The target is an ABM domain-containing protein from bacteria.

Target sequence: MYKQLFLLHKSEDDKALSHFKENIIAHLSELSEKKINLAKVESNLLLDQKYSYFCEIVFDSKDKMNELMNSKTGKQLTKDLMDFHKLITVISINYDIEE

Starting minibinder: MSREEFRRELARLLRGVLEEARRRGDDDLVEVLEEVLDQLESPAVLDEAAANVDNPDQISAWEVLKIVMARLRAKRARQ

The two are predicted to dock like this:
């Protein structure tokens, strides 16, 4: 199992959330052929944190993630993420730990 | 797709993003993309990316960017 977490940063830009929904979540939904749920980030127990909203996508494997990211939709998503690199953190998680 | 064909398509995608980043004055992204494009001129990054996946014919821009960013961070830490 391979997972990607998409975290929107807190910002005063009124358009940041609409961009996240219309470009990131919409392309992730198309890519996975599933509904991608928007979640609100509430707190860190003891430390400040910089995130406002969250979504995630799960792949069967890293190879499947790479295959889908090479699609037309995957290439567009990659461009969107580069354009908005200051507002969105992406964390990739590989559950297939060997040794 | 062949690895050389993948390299050319990735370079084209990254140059498009680089041009937009230059136009809007995103200096941090410009620096990163110029380094990525420079490293793509040799086979070393793509060879490493192929070694990091179970299917060496299944590389994406994400594997390449991960490797280049790791190399760039290591280079900056030594300075």

Nothing here is measured in a lab: every structure and every effect on binding is a computed prediction.

The first mutant swaps binder Trp62, in helix 4, to Tyr. The tryptophan nestles among target Gln4, Phe6, Met69, Leu81 and Val90 and hydrogen-bonds to Thr78. When you put Tyr62 into the binder, predicted affinity falls. No reliable bound arrangement emerges, but the smaller ring probably fills this largely hydrophobic pocket less well.

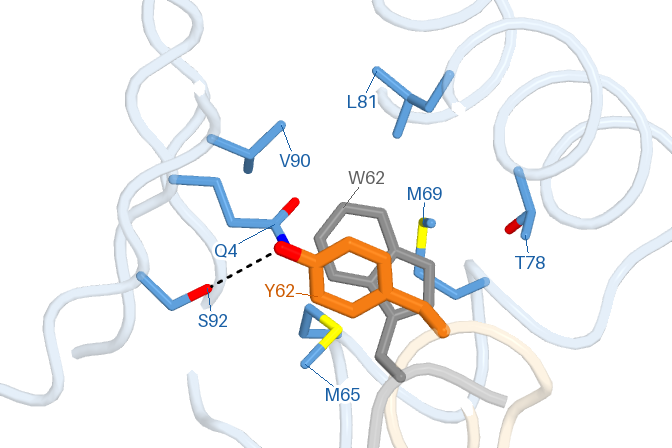
Binder Trp62 (old side chain, gray) to Tyr (new, orange), with target residues in blue, including Met69, Thr78 and Leu81. The close-ups each come from a single predicted structure, whose polar contacts are dashed; the description keeps to bonds found in a majority of the models.

Again from the starting design, binder Trp62 goes to Gln, replacing the ring in that same pocket. Bottom line on Gln62: much poorer predicted binding. The binder's placement is uncertain. A flexible, polar amide is likely no substitute for the broad indole surface.

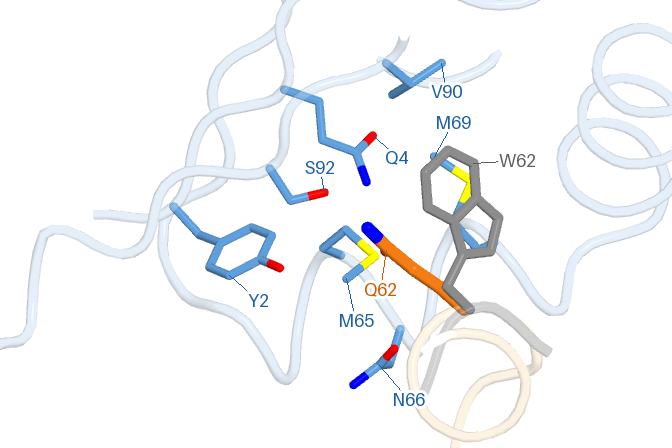
Trp62 to Gln, overlaid on the starting pose, with target Gln4, Met69 and Val90.

The next mutant pairs binder Leu29 to Val with Glu63 to Arg. Leu29, in helix 2, rests on target His85; Glu63, in helix 4, salt-bridges target Lys62 and hydrogen-bonds to Asn66. Consequence of the pair: greatly weakened binding in the model. The new contacts cannot be trusted. Arginine could repel target Lys62, though the shorter valine may also contribute.

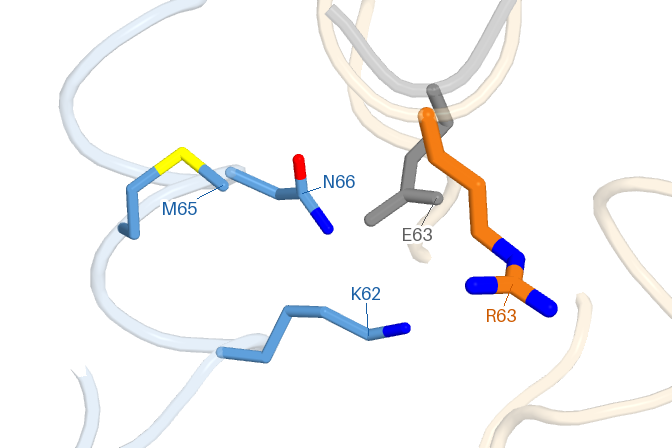
Glu63 to Arg, overlaid on the starting pose, with target Lys62 and Asn66.

Binder Arg24, which reaches from helix 1 to form a salt bridge with target Asp83, becomes Gln. With this swap in the binder, predicted affinity falls steeply. The complex has no dependable geometry. Neutral glutamine cannot form a salt bridge, which suggests that positive charge near target Asp83 matters.

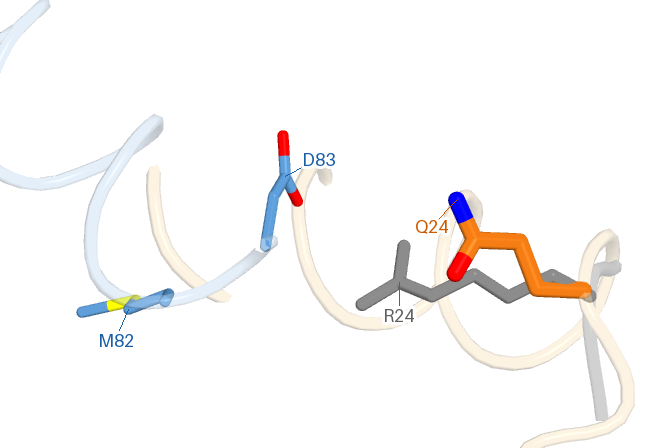
Arg24 to Gln, overlaid on the starting pose, with target Met82 and Asp83.

Binder Glu9 to His comes together with Glu63 to Asp. Glu9, in helix 1, has no lasting target contact, while Glu63 holds target Lys62 and Asn66. Bottom line on these swaps: far poorer computed binding. With no credible pose, contacts cannot explain the loss or assign it to either swap.

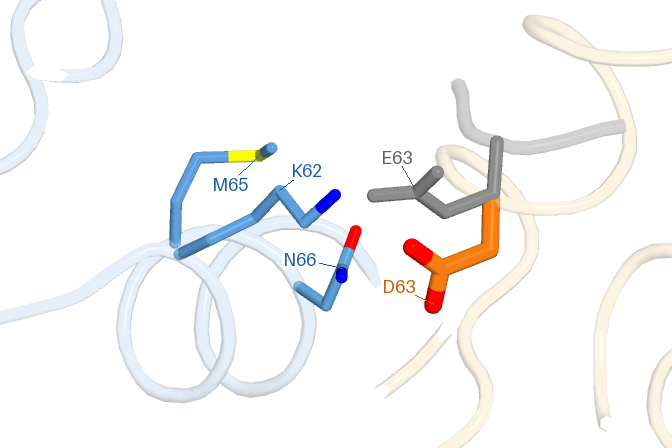
Glu63 to Asp, overlaid on the starting pose, with target Lys62 and Asn66.

Binder Trp62, seated against target Met69, Leu81 and Val90, now becomes Asn. Consequence of Asn62: sharply weakened predicted binding. The binder finds no convincing position. Both amides fare worse than tyrosine, consistent with a pocket that prefers a large aromatic side chain.

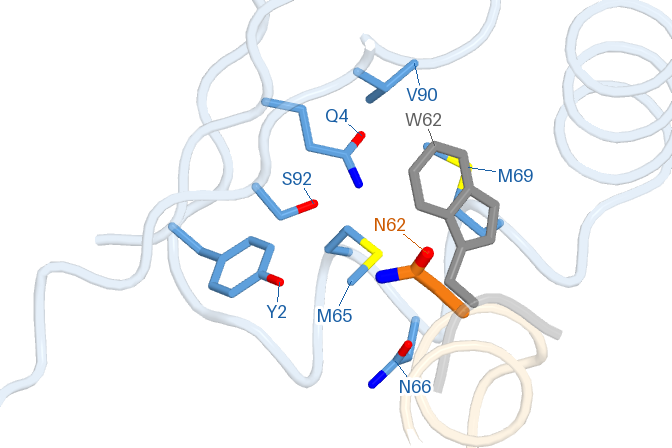
Trp62 to Asn, overlaid on the starting pose, with target Gln4, Met69 and Val90.

Another mutant combines binder Asp26 to Glu and Ala61 to Leu. Loop residue Asp26 hydrogen-bonds to target His85 and salt-bridges Lys86; Ala61, in helix 4, grazes target Asn70. When you put both into the binder, expected affinity drops a long way. The docking is unresolved. Either longer side chain might disturb a close fit, but their effects are not separated.

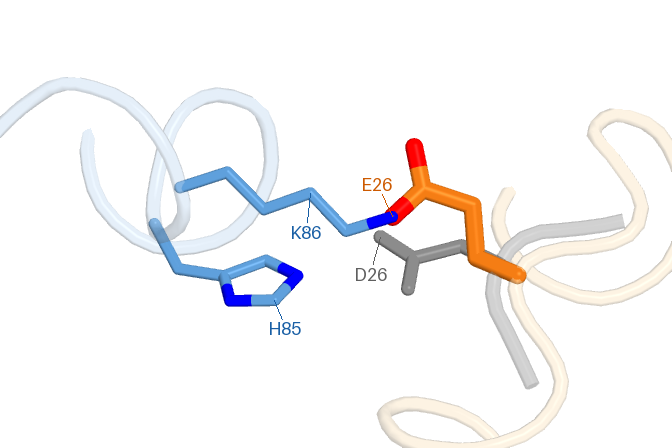
Asp26 to Glu, overlaid on the starting pose, with target His85 and Lys86.

Next come binder Arg24 to Tyr and Asn55 to Arg. Arg24 pairs with target Asp83, and loop residue Asn55 makes a backbone hydrogen bond to target Asp63. Bottom line on the combination: much poorer modelled binding. No trustworthy pose results. Losing the charge at position 24 is a plausible cause, as with glutamine, although Arg55 may share the blame.

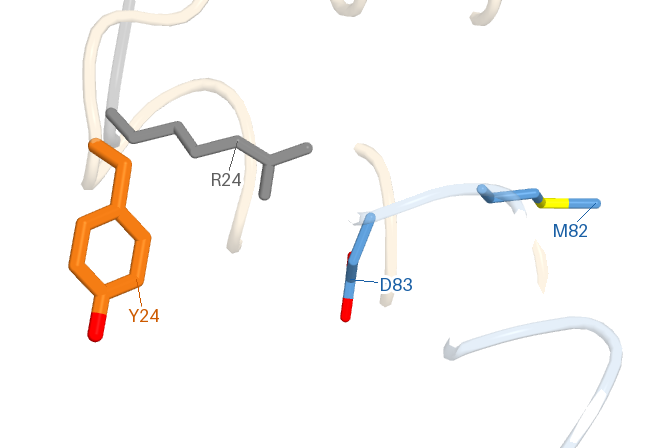
Arg24 to Tyr, overlaid on the starting pose, with target Met82 and Asp83.

Binder Leu29 goes to Tyr and Asp54 to His. Leu29 leans on target His85, and loop residue Asp54 lies near the like charge of target Asp63. Consequence of these swaps: predicted binding is roughly preserved. Tyr29 keeps the His85 contact and hydrogen-bonds to the backbone of target Met82, which binder Leu65 now touches too. His54 only brushes target Asp63. Losses elsewhere, including the bridge from binder Arg24 to target Asp83, may offset those gains. The starting design remains the running best.

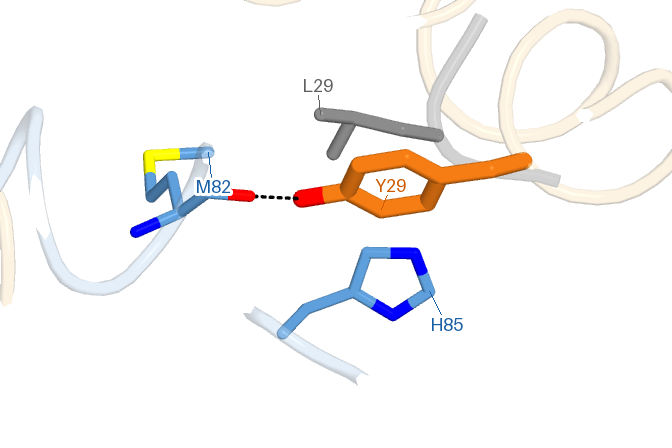
Leu29 to Tyr, with target Met82 and His85.

Two loop swaps follow, binder Asp26 to Asn and Gln58 to Tyr. Asp26 engages target His85 and Lys86, and Gln58 lies against target Glu67. When you put these into the binder, predicted affinity falls heavily. The bound arrangement is unclear. The lost charge opposite target Lys86, the bulky ring at binder position 58, or both could be responsible.

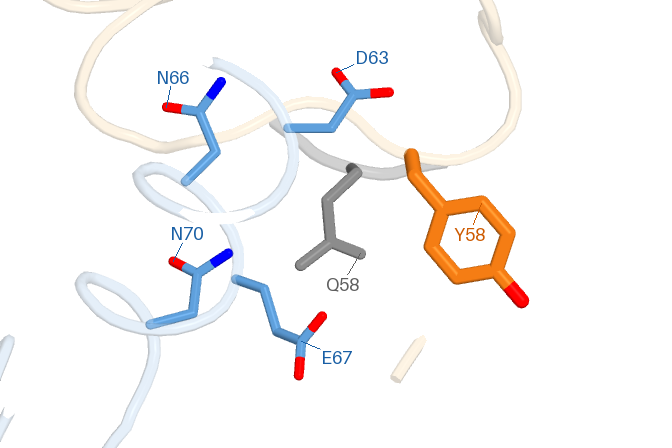
Gln58 to Tyr, overlaid on the starting pose, with target Asp63, Asn66 and Glu67.

Binder Glu20 to Arg is paired with Gln58 to Asn. Glu20, in helix 1, has no stable partner on the target, while Gln58 touches target Glu67. Bottom line on this pair: greatly improved predicted binding. Arg20 forms a salt bridge with target Asp83. Asn58 keeps the Glu67 contact and hydrogen-bonds to both the side chain and backbone of target Asp63. Better charge matching and a well-placed shorter amide may both help. Both swaps carry forward in the new running best.

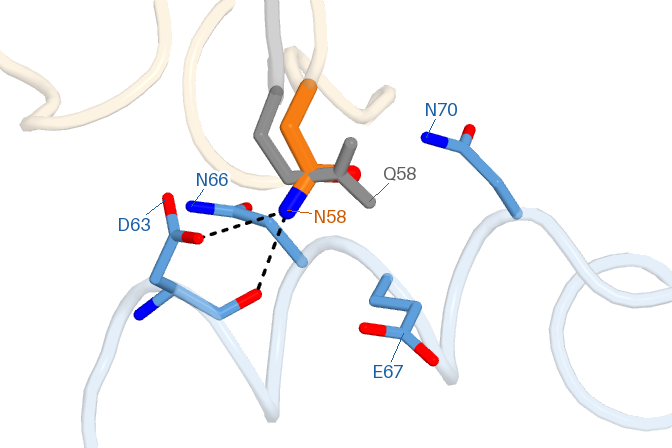
Gln58 to Asn, with target Asp63, Asn66 and Glu67.

On that background, binder Glu63 goes to Asp alone. The glutamate bridges to target Lys62 and both touches and hydrogen-bonds to Asn66. Consequence of the swap: strengthened binding in the model. Aspartate keeps the bridge and hydrogen bond, and binder Asn58 gains a backbone hydrogen bond to target Asn66, while a few other contacts lapse. The shorter acid may let the neighboring loop settle better. Its earlier poor showing may therefore reflect His9 or the different background. Binder Asp63 joins the running best.

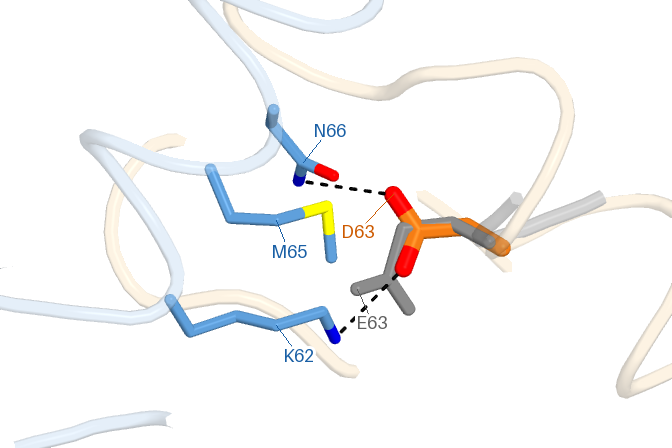
Glu63 to Asp, with target Lys62, Met65 and Asn66.

Binder Arg20 now goes to His, and binder Asp63 to Asn. The old residues form salt bridges with target Asp83 and Lys62, respectively. With both swaps in the binder, computed affinity falls sharply. His20 scarcely reaches target Asp83, and Asn63 retains only the hydrogen bond to target Asn66. Losing the charge pairs likely explains the drop, though each one's share is unknown.

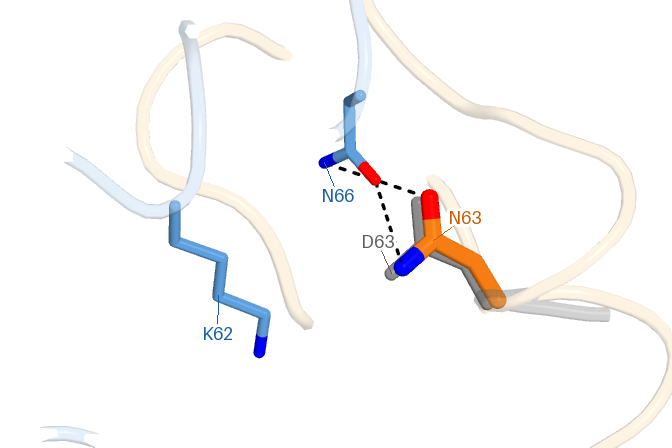
Binder Asp63 to Asn, with target Lys62 and Asn66.

The next swaps are binder Gln39 to Gly and Val53 to Leu. Gln39, in helix 2, makes no persistent target contact; loop residue Val53 just skims target Lys62 and Asn66. Bottom line on the two: improved predicted binding. Leu53 lies against target Lys62, plausibly because its extra length reaches the lysine's hydrocarbon stem. Gly39 still has no partner, but an indirect effect cannot be excluded. The running best takes both.

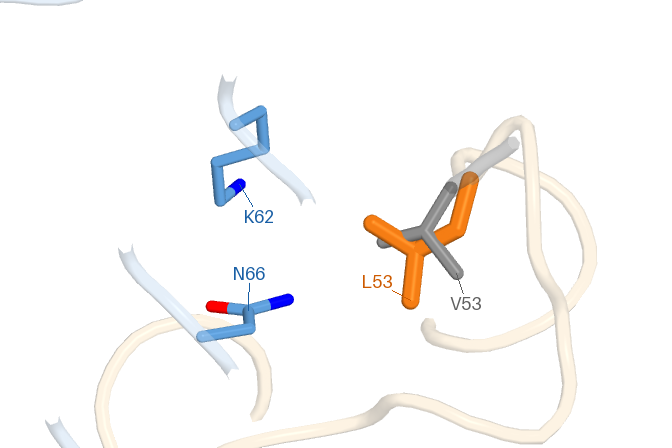
Val53 to Leu, with target Lys62 and Asn66.

Binder Glu41 to Gln accompanies binder Asp63 to Glu. Glu41, in helix 2, has no regular contact with the target, whereas Asp63 holds target Lys62 and Asn66. Consequence of this pair: greatly weakened predicted binding. Gln41 stays uninvolved, while Glu63 loses the salt bridge and only grazes target Asn66. Binder Asp26 also loses its bridge to target Lys86, and new packing elsewhere suggests a shifted fit. Glutamate did reach Lys62 in earlier designs, so its length may matter differently here, or Gln41 may contribute.

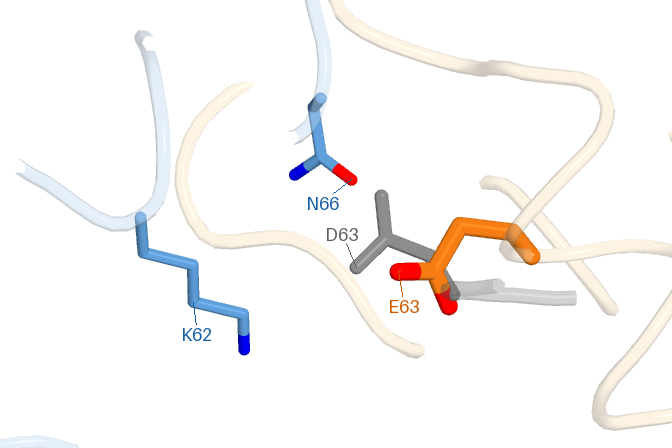
Binder Asp63 to Glu, with target Lys62 and Asn66.

Binder Asn55 and Trp62 each go to Tyr. Asn55 lightly contacts target Asp63, and Trp62 occupies its pocket, hydrogen-bonded to target Thr78. When you put both tyrosines into the binder, predicted affinity falls far. Tyr55 makes no lasting contact. Tyr62 hydrogen-bonds to target Gln4 and touches Met65 and Met69, but gives up Thr78, Leu81 and Val90. Binder Asn58 also loses its hydrogen bonds to target Asp63 and Asn66. An underfilled pocket fits the earlier single swap, though Tyr55 may also unsettle the loop.

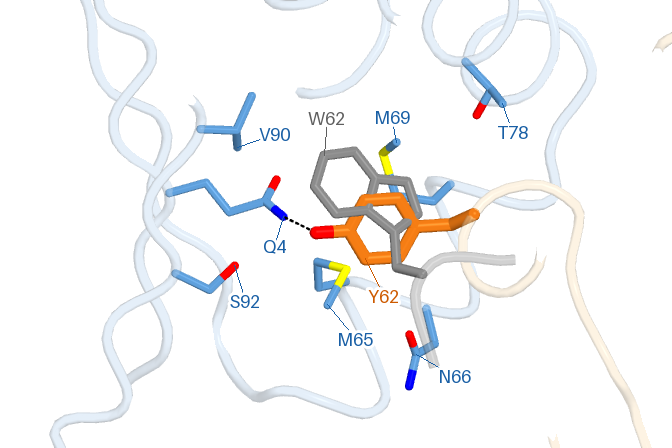
Trp62 to Tyr, with target Gln4, Met65, Met69 and Thr78.

The overall best design carries Glu20 to Arg, Gln39 to Gly, Val53 to Leu, Gln58 to Asn and Glu63 to Asp. It is predicted to bind far better than the start, with a confidently modelled interface.

Final sequence: MSREEFRRELARLLRGVLERARRRGDDDLVEVLEEVLDGLESPAVLDEAAANLDNPDNISAWDVLKIVMARLRAKRARQ

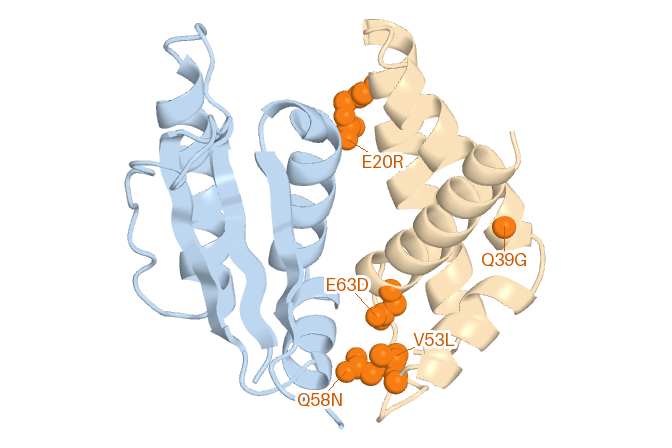
The whole final complex, target pale blue and binder pale orange, with side chains that differ from the start as orange spheres.

The predictions favor tryptophan at binder position 62, filling the pocket formed by target Gln4, Met69, Leu81 and Val90 and hydrogen-bonding to Thr78. Around it they favor complementary charges: binder Arg20 and Arg24 facing target Asp83, binder Asp26 beside target His85 and Lys86, and an acid at binder position 63, preferably aspartate in this background, facing target Lys62 and Asn66.

The favored loop has Asn58 hydrogen-bonding to target Asp63 and Asn66, and Leu53 against target Lys62, although neither swap is tested alone. Binder Ile59 and Ser60 add hydrogen bonds to target Asn70 and Asn66, while the nonpolar binder residues Leu13, Leu14, Val17 and Leu29 cover target Lys75, Lys79, Met82 and His85.

The predictions disfavor smaller or more polar replacements for Trp62 and removal of the Arg24 charge. With less certainty, since the evidence comes from paired swaps, they also disfavor neutralizing binder positions 20, 26 or 63, lengthening the acid at 26, or placing a positive charge opposite target Lys62.